Reading a DUF5615 surface through a series of antibody mutants

A tyrosine sits on a short strand in the middle of this binding site, with a helix rich in acidic side chains to one side and a stretch bearing arginine, leucine and glutamine to the other. It belongs to our target, a DUF5615 domain-containing protein from Cyanobacteriota. All the structures and outcomes here were computed, with each verdict drawn from a predicted interface and none from an experiment.

The target sequence was: MRILFDQGTPAPLRRSLTAHVVSTAYEQGWSTVTNGDLIRLAEQQGFELLITTDTNLRYQQNLQERTIAILVLSTTSWPRIRAAADQVVEVVADLSAGDYCELRIP

The starting binder, an antibody Fv, was: VH: QVQLVQSGAEVKKPGASVKVSCKAFGYTFTDHAIHWVRQAPGQGLEWVGWINPLVDLARYAQKFQGRVTMTRDTSISTAYMELSRLRSDDTAVYYCARGRYYFGRILDSWGQGTMVTVSS VL: DIQMTQSPSSVSASVGDRVTIACQASQYIDNRLNWYQQRPGKAPQLLIYKASNLQSGVPSRFSGSGSGTDFTLTINSLQPEDFATYYCQQGKTDPVTFGGGTKLEIK

Modelled complex:
């Protein structure tokens, strides 16, 4: 899967997602792009999954219209995400086009 | 100890509606999708749709679009499926099932089923 | 929609036999194929997820294999409690779809 991390998603998480092609918003030159525009750009560039830590996304009215899958991590803390990396890998493997999932990280 | 407990059997006339409930126990209700699957007597399994209980997001199989509504009440960990304009070929056992992960399509726990009989 | 074709539709076998059940998807689904057992009068139960992973509590005589479009459920050393109907199900895309089922009768 082609996966995009937003700026809030810890870049080291990519080491657990080696079965996929991971890019960051920084690597794409999209560091200053708003979340709404980021989703649109990611879809246009053929990304299949956006991983984000922005919990405000669930208030967007048009989630049913998105073709990109979205995974929201409940924290920006790398130590907490690292401890749950196996769970992140399993969820990513199960996501399909247009899915929206918020993963609670303890 | 994940458990899904469904409402009791229903007998309906053609043209009526039915609302089946599915109460969840033993897990965080909003972390898992609820799917609805039906089985006509002597037949296989047919997917009706699913609801994301965290957000108001449901998807239905095309044949049920316009006749089915899936809702939930998170305060009592309960999902609902309402099927309207019933006809005799809607006679089936209706199951709710939990997705393994948030949007998982691995149905890892099933309710006991609710028989809905539609007869004149 | 992804069509799931299951074969055979029924099989009779003896206790101790090895049984194989085939499932074919109309499109590539990677490993996103699940197997369910349904005993008479009961709800389905998950046996195998993602083609080859055994669900917790399922006996090791059950195994799954395959990827892409062609999948197999194998039951080694058939037991009396394995009398049931078996369904494959693709979990790649909506609508979720099931195979037509395989009824296993034990003689």
């Amino acid at each position: 899967m082609r996966i995009l991390f937003d700026q809030g998603t810890p870049a080291p998480l990519r080491r657990s997602l080696t079965a996929h092609v991971v890019s960051t918003a920084y690597e794409q030159g999209w560091s200053t792009v708003t979340n709404g525009d980021l989703i649109r750009l990611a879809e246009q560039q053929g990304f299949e999954l956006l991983i984000t830590t922005d919990t405000n996304l669930r208030y967007q009215q048009n989630l049913q219209e998105r073709t990109i899958a979205i995974l929201v991590l409940s924290t920006t803390s790398w130590p907490r995400i690292r401890a749950a990396a196996d769970q992140v890998v399993e969820v990513v493997a199960d996501l399909s086009a247009g899915d929206y999932c918020e993963l609670r990280i303890p | 100890q994940v458990q899904l407990v469904q409402s009791g059997a229903e007998v309906k006339k053609p043209g009526a509606s039915v609302k089946v409930s599915c109460k969840a126990f033993g897990y965080t209700f909003t972390d898992h999708a609820i799917h609805w699957v039906r089985q006509a007597p002597g037949q296989g399994l047919e997917w009706v749709g699913w609801i994301n209980p965290l957000v108001d997001l449901a998807r239905y199989a095309q044949k049920f679009q316009g006749r089915v509504t899936m809702t939930r009440d998170t305060s009592i960990s309960t999902a609902y499926m309402e099927l309207s304009r019933l006809r005799s070929d809607d006679t089936a056992v209706y199951y709710c099932a939990r997705g393994r992960y948030y949007f998982g399509r691995i149905l890892d726990s099933w309710g006991q089923g609710t028989m809905v009989t539609v007869s004149s | 929609d992804i069509q799931m074709t299951q074969s055979p539709s029924s099989v009779s076998a003896s206790v101790g036999d090895r049984v194989t059940i085939a499932c074919q998807a109309s499109q590539y689904i990677d490993n996103r194929l699940n197997w369910y057992q349904q005993r008479p009068g009961k709800a389905p139960q998950l046996l195998i997820y993602k083609a080859s992973n055994l669900q917790s509590g399922v006996p090791s005589r059950f195994s799954g294999s395959g990827s892409g479009t062609d999948f197999t459920l194998t039951i080694n050393s058939l037991q009396p409690e394995d009398f049931a109907t078996y369904y494959c199900q693709q979990g790649k895309t909506d609508p979720v779809t099931f195979g037509g089922g395989t009824k296993l009768e034990i003689k």

I will mark binder residues HC or LC, for heavy or light chain, and number sequentially along each chain. Each mutant was built on the best design so far, its parent, and compared with it.

We begin with HC A58S and HC R105Y. HC Ala58, in CDR-H2, only grazed the target's Gln64, while HC Arg105, in CDR-H3, formed a salt bridge with the target's Asp99. Applied to this binder, the pair yielded a far looser predicted binder, with no reliable placement on the target, and was dropped. Tyrosine cannot supply the positive charge for that bridge, which is a plausible cause, although the serine may have contributed.

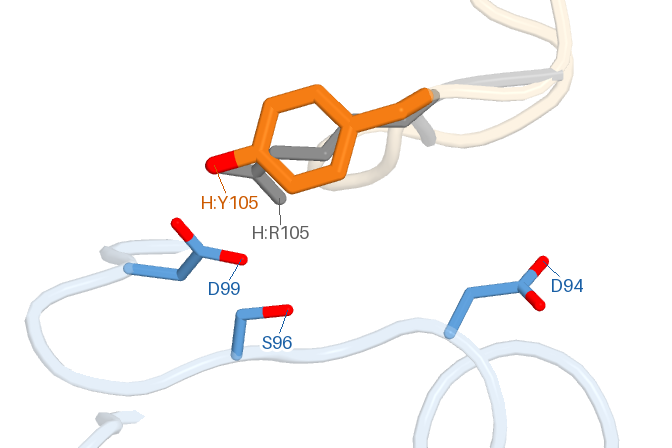
HC R105Y laid onto the parent's pose, with the old side chain in gray, the new one in orange and target Asp94, Ser96 and Asp99 in blue. Dashes in these pictures mark polar contacts in a single prediction; the text follows the consensus of the predictions, so the two can differ.

HC G104L changed a CDR-H3 glycine that had no consistent contact with the target. Judged against the parent, it conferred greatly improved predicted binding and was carried forward. The leucine rested against target Asp99, and its backbone hydrogen-bonded to target Asp94. Nearby, HC Tyr102 engaged target Gln87, and HC Phe103 exchanged target Cys101 for Glu90. Glycine is very flexible, so a side chain here probably helped settle the loop as well as adding surface.

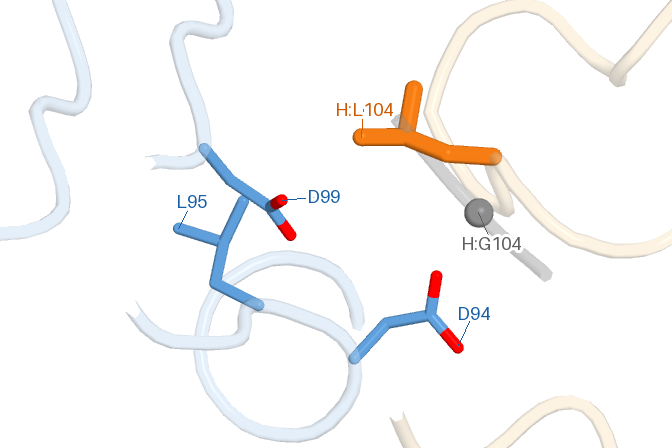
HC G104L beside target Asp94, Leu95 and Asp99.

Next came HC N52D in CDR-H2, where the asparagine hydrogen-bonded to the backbone of that central tyrosine, the target's Tyr100. Carrying this mutation, the binder formed a far weaker predicted interaction than its parent, and no dependable complex emerged. Aspartate has nearly the same shape, but it is charged and its side chain cannot donate a hydrogen bond, so the neutral amide seems to have mattered.

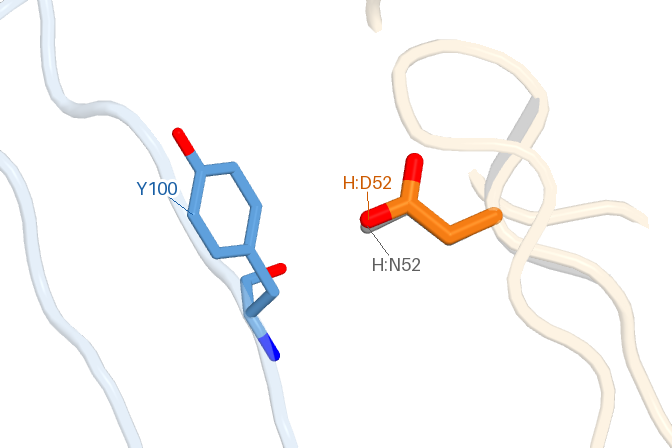
HC N52D laid onto the parent's pose, beside target Tyr100.

HC D31S was paired with HC L57F. HC Asp31, in CDR-H1, made a salt bridge with target Arg104, and HC Leu57, in CDR-H2, lay against target Gln64. With both mutations made, binding was expected to be much poorer, and the binder could not be placed with confidence. The lost charge, the bulkier ring or both could have been responsible.

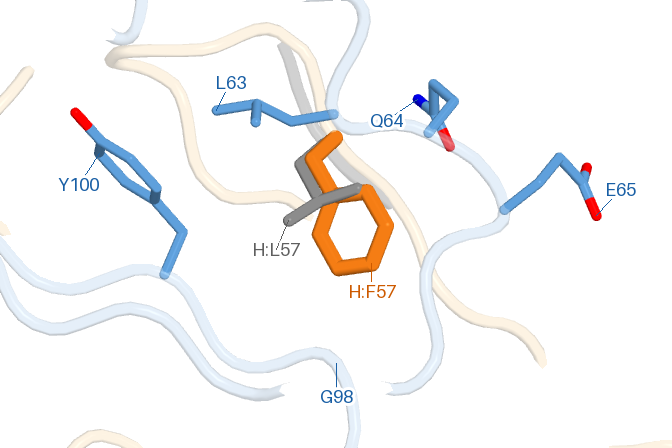
HC L57F among target Leu63, Gln64, Glu65, Gly98 and Tyr100.

The next mutant spanned both chains, with HC Y101Q and LC R32K. HC Tyr101, in CDR-H3, leaned on target Arg104 and hydrogen-bonded to the backbone of target Glu102 and Arg104. LC Arg32, in CDR-L1, touched target Ala93 and formed a salt bridge with target Asp94. Predicted affinity came out improved, and this became the parent.

The new glutamine only brushed target Arg104, and the lysine hydrogen-bonded to the backbone of target Ala93. Meanwhile HC Tyr102 left target Gln87 to lie on Cys101 and bond to the backbone of Arg104. Removing one ring may have let its neighbor settle along the strand, but neither mutation can be credited alone.

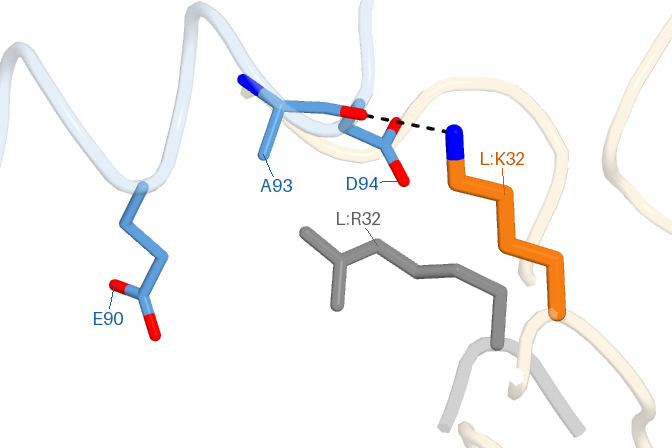
LC R32K facing target Glu90, Ala93 and Asp94.

Back in CDR-H2, HC N52M came with HC V55T. The asparagine still held the backbone of target Tyr100, and the valine nestled among target Arg58, Leu63 and Tyr100. Introducing the pair lowered the computed affinity. Methionine made no hydrogen bond and scarcely reached the tyrosine, while threonine lost touch with target Leu63. This again suggested a need for the amide, though putting a hydroxyl in a nonpolar contact may also have cost something.

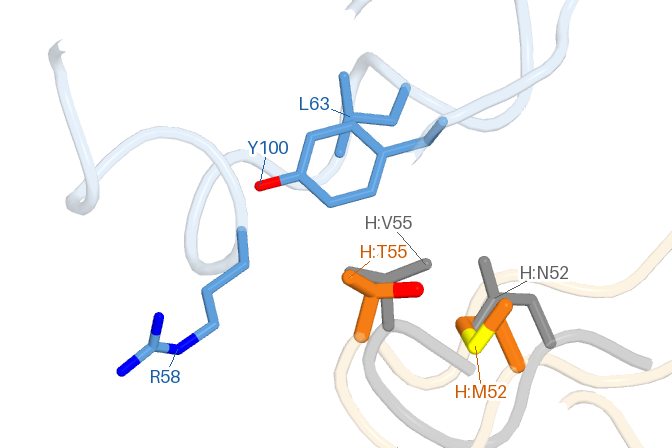
HC V55T and HC N52M with target Arg58, Leu63 and Tyr100.

HC V55L and HC L57Y enlarged that same valine and the leucine that now lay on target Leu63 and Gln64. Together they yielded a looser binder in the prediction. HC Leu55 kept the valine's partners, HC Tyr57 bonded to the backbone of target Gln64 but left Leu63, and HC Arg59 gained contacts with target Ala97 and Gly98. However, HC Asn52 lost its bond to target Tyr100, so the extra bulk may have nudged the loop out of position.

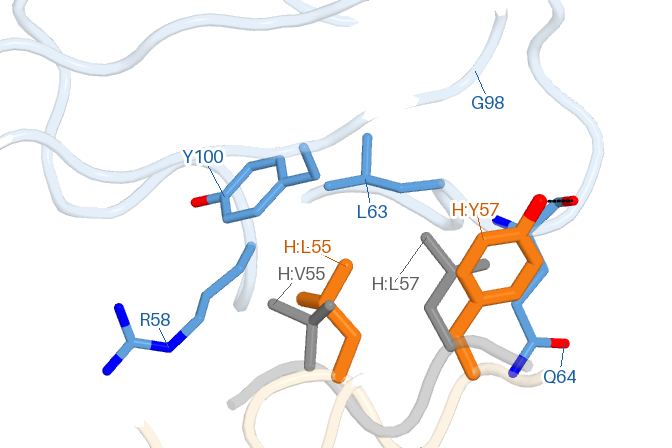
HC V55L and HC L57Y with target Arg58, Leu63, Gln64 and Tyr100.

Now consider HC L54E with HC F103N. The CDR-H2 leucine rested on target Arg58 and Glu102, and the CDR-H3 phenylalanine on Glu90 and Asp94 of the target's helix. Relative to the parent, the pair conferred diminished modelled binding. The glutamate formed a salt bridge with target Arg58 but sat near the like charge of Glu102, and the asparagine hydrogen-bonded to target Asp94. Repulsion, lost packing or both presumably outweighed the new polar bonds.

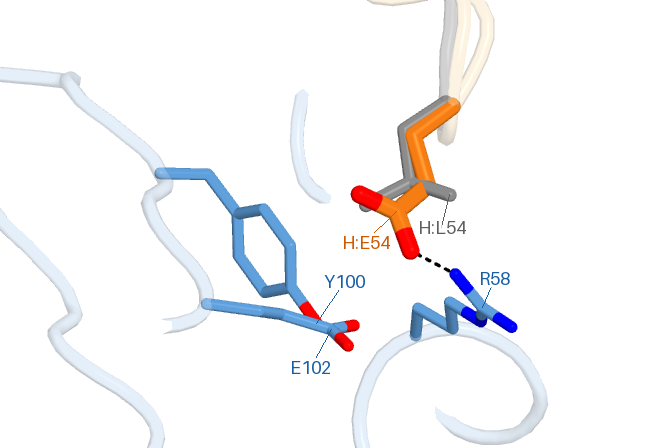
HC L54E near target Arg58, Tyr100 and Glu102.

HC F103R then replaced the ring lying on target Glu90 and Asp94, with no other change. Carrying it, the binder formed a predicted interaction that roughly matched the parent's, and the phenylalanine stayed. Arginine lay along both acidic residues and formed salt bridges with them. Its length apparently preserved the packing, while the cost of stripping water from the charges may have offset their attraction.

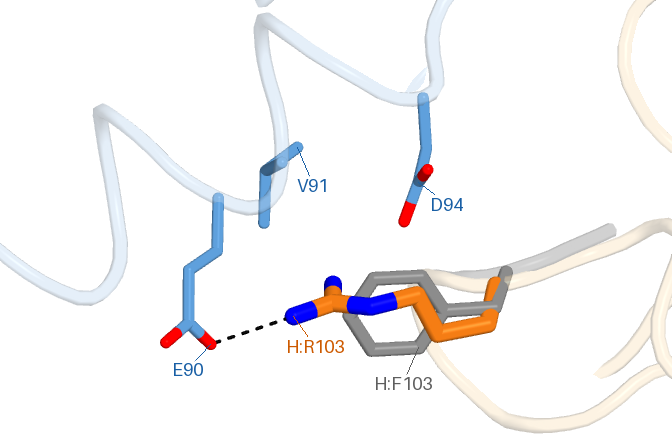
HC F103R against target Glu90, Val91 and Asp94.

HC L57F returned alongside HC Y102R. The leucine touched target Leu63 and Gln64, while the tyrosine lay among target Val91, Cys101 and Leu103 and bonded to the backbone of Arg104. With these mutations made, binding was predicted to be far poorer, and no trustworthy arrangement was found. A charge would suit that nonpolar patch badly, but HC L57F had appeared in another steep loss, so the blame remained uncertain.

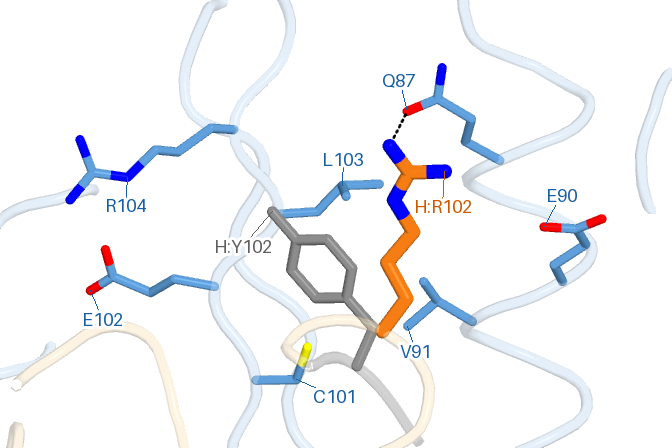
HC Y102R with target residues including Val91, Cys101, Leu103 and Arg104.

HC Q101W and HC R105H changed the glutamine that skimmed target Arg104 and the arginine paired with target Asp99. Computed affinity was severely compromised, leaving no reliable complex to inspect. Histidine is shorter than arginine and mostly neutral, so it probably could not sustain the salt bridge, and tryptophan may have crowded the loop.

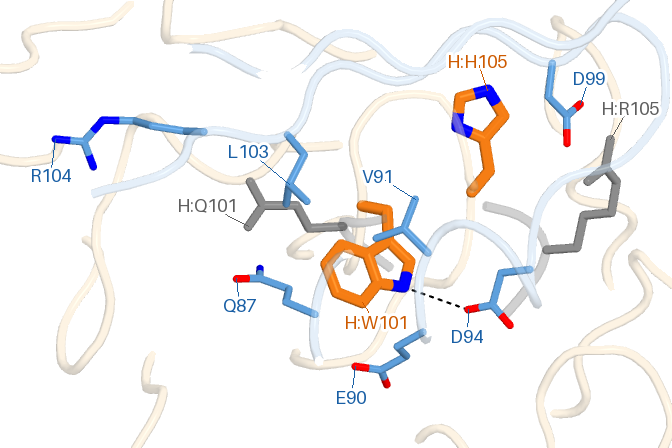
HC Q101W and HC R105H with target residues including Glu90, Asp94, Asp99 and Arg104.

HC D56S and HC A58T both lay in CDR-H2 near target Gln64, which the aspartate barely reached and the alanine held through a backbone hydrogen bond. Introducing them raised the predicted affinity, and both passed into the new parent. Threonine kept the backbone bond and added a side-chain bond to the same glutamine, while serine remained peripheral. Elsewhere, LC Asp94 came close to the like-charged target Asp99. The threonine's bond is a tempting explanation, but shedding a negative charge near an acidic site could also have helped.

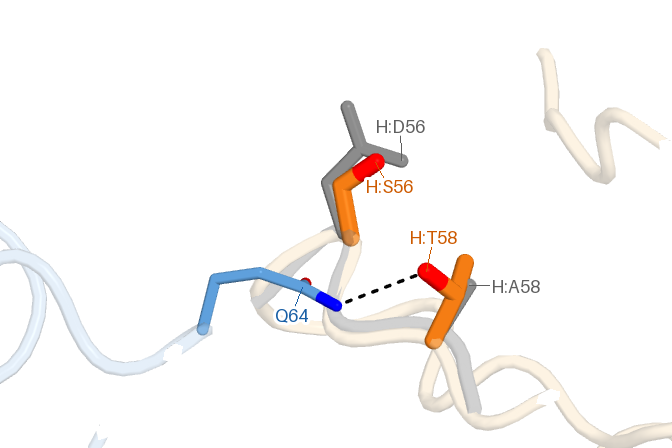
HC A58T and HC D56S beside target Gln64.

HC Y102L, on its own, replaced the tyrosine that covered target Val91, Cys101 and Leu103 and bonded to the backbone of Arg104. Applied to this parent, it yielded a much looser modelled binder. Leucine touched target Gln87, Val91 and Leu103 but lost Cys101 and the hydrogen bond, and a new backbone bond from LC Lys92 to target Ser96 did not compensate. Being nonpolar was apparently not enough without tyrosine's broad ring and hydroxyl.

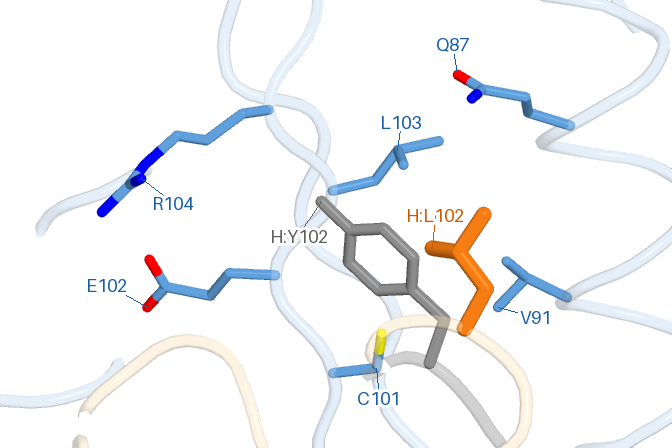
HC Y102L with target Gln87, Val91, Cys101, Leu103 and Arg104.

HC V55W put a large ring where valine met target Arg58, Leu63 and Tyr100. Judged against the parent, it conferred diminished predicted binding. Tryptophan kept those partners, and the light chain gained some contact, but HC Asn52 lost its bond to target Tyr100 and HC Leu54 left target Glu102. As in the mutant with leucine here, added bulk seemed to displace the neighbors.

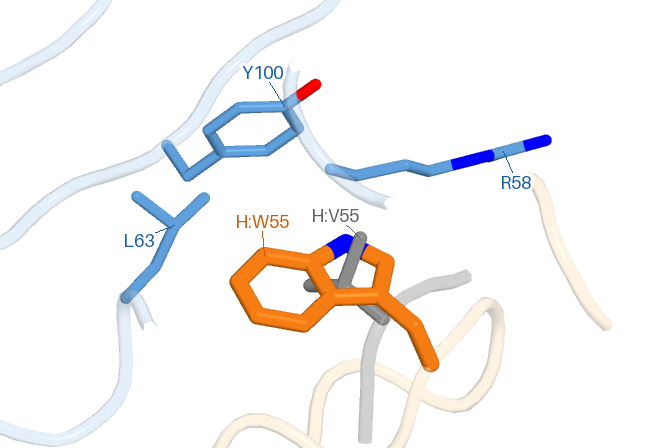
HC V55W among target Arg58, Leu63 and Tyr100.

HC L104V was combined with LC K92S. In this parent the leucine only grazed target Asp94 and Asp99, and the CDR-L3 lysine hardly met target Ser96. Carrying both, the binder formed a computed interaction about equal to the parent's, and neither was kept. Valine brushed target Asp94, and the serine's backbone bonded to target Ser96. This fitted the idea that replacing HC Gly104 had helped more by shaping the loop than through any contact specific to leucine.

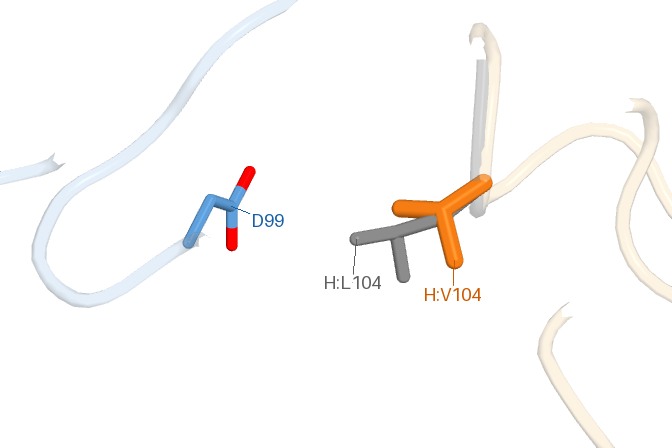
HC L104V near target Asp99.

HC L57Q and HC R105T replaced the leucine on target Leu63 and Gln64 and the arginine that now bonded to target Ser96 as well as Asp99. With the two made, binding was expected to be far poorer, and the binder found no convincing position. Threonine lacks arginine's reach and charge, and glutamine is more polar than leucine, so either could have caused the loss.

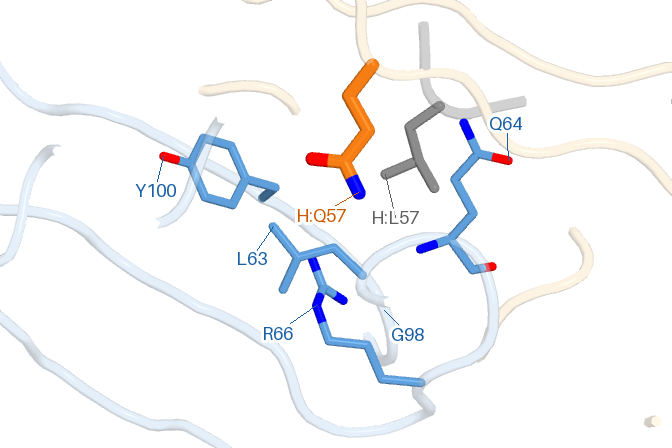
HC L57Q with target Leu63, Gln64, Arg66, Gly98 and Tyr100.

HC F103N and HC R105F changed the ring lying on target Glu90, Val91 and Asp94 and the arginine holding target Ser96 and Asp99. Predicted affinity was badly compromised, with no dependable geometry. An earlier mutant bearing HC F103N had still docked, which points toward the arginine's loss, though its parent and partner mutation were different.

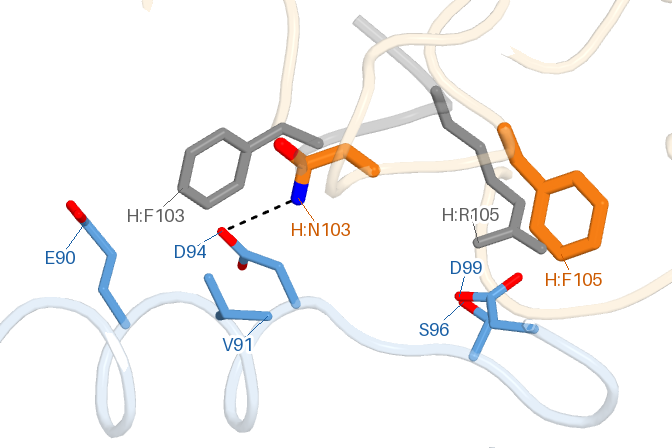
HC F103N and HC R105F with target Glu90, Val91, Asp94, Ser96 and Asp99.

The best design of the series therefore carried HC D56S, HC A58T, HC Y101Q, HC G104L and LC R32K. It ranked far above the start, with a confidently predicted interface.

Its sequence was: VH: QVQLVQSGAEVKKPGASVKVSCKAFGYTFTDHAIHWVRQAPGQGLEWVGWINPLVSLTRYAQKFQGRVTMTRDTSISTAYMELSRLRSDDTAVYYCARGRQYFLRILDSWGQGTMVTVSS VL: DIQMTQSPSSVSASVGDRVTIACQASQYIDNKLNWYQQRPGKAPQLLIYKASNLQSGVPSRFSGSGSGTDFTLTINSLQPEDFATYYCQQGKTDPVTFGGGTKLEIK

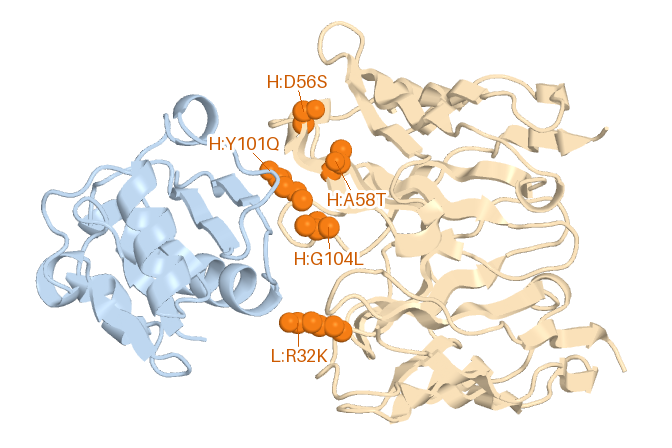
The whole final complex, with the target in pale blue, the binder in pale orange and the side chains that differ from the start as orange spheres.

So what did this target want? The predictions favored an interface carried mainly by CDR-H2 and CDR-H3. In CDR-H2, that meant a neutral amide at HC Asn52 for the backbone of target Tyr100, and modestly sized nonpolar side chains at HC Leu54, HC Val55 and HC Leu57 against the surface around target Arg58 and Leu63. It also meant small hydroxyl residues at HC Ser56 and HC Thr58, the latter bonding to target Gln64.

In CDR-H3, they favored HC Tyr102 on the patch formed by target Val91, Cys101 and Leu103, phenylalanine or arginine at HC 103 along the acidic helix, and leucine or valine over glycine at HC 104. They also favored HC Arg105 opposite target Asp99: every mutant lacking it fared far worse, though it was never changed alone. At the edges, HC Asp31 paired with target Arg104, LC Lys50 paired with target Glu90, and HC Gln101 and LC Lys32 were preferred as a combination.

The things to avoid, on these predictions, were losing the amide at HC 52, the tyrosine at HC 102 or the charge at HC 105, and adding bulk at HC 55 or, less certainly, HC 57. New polar contacts did not pay when the existing packing or backbone hydrogen bonds were given up to make them.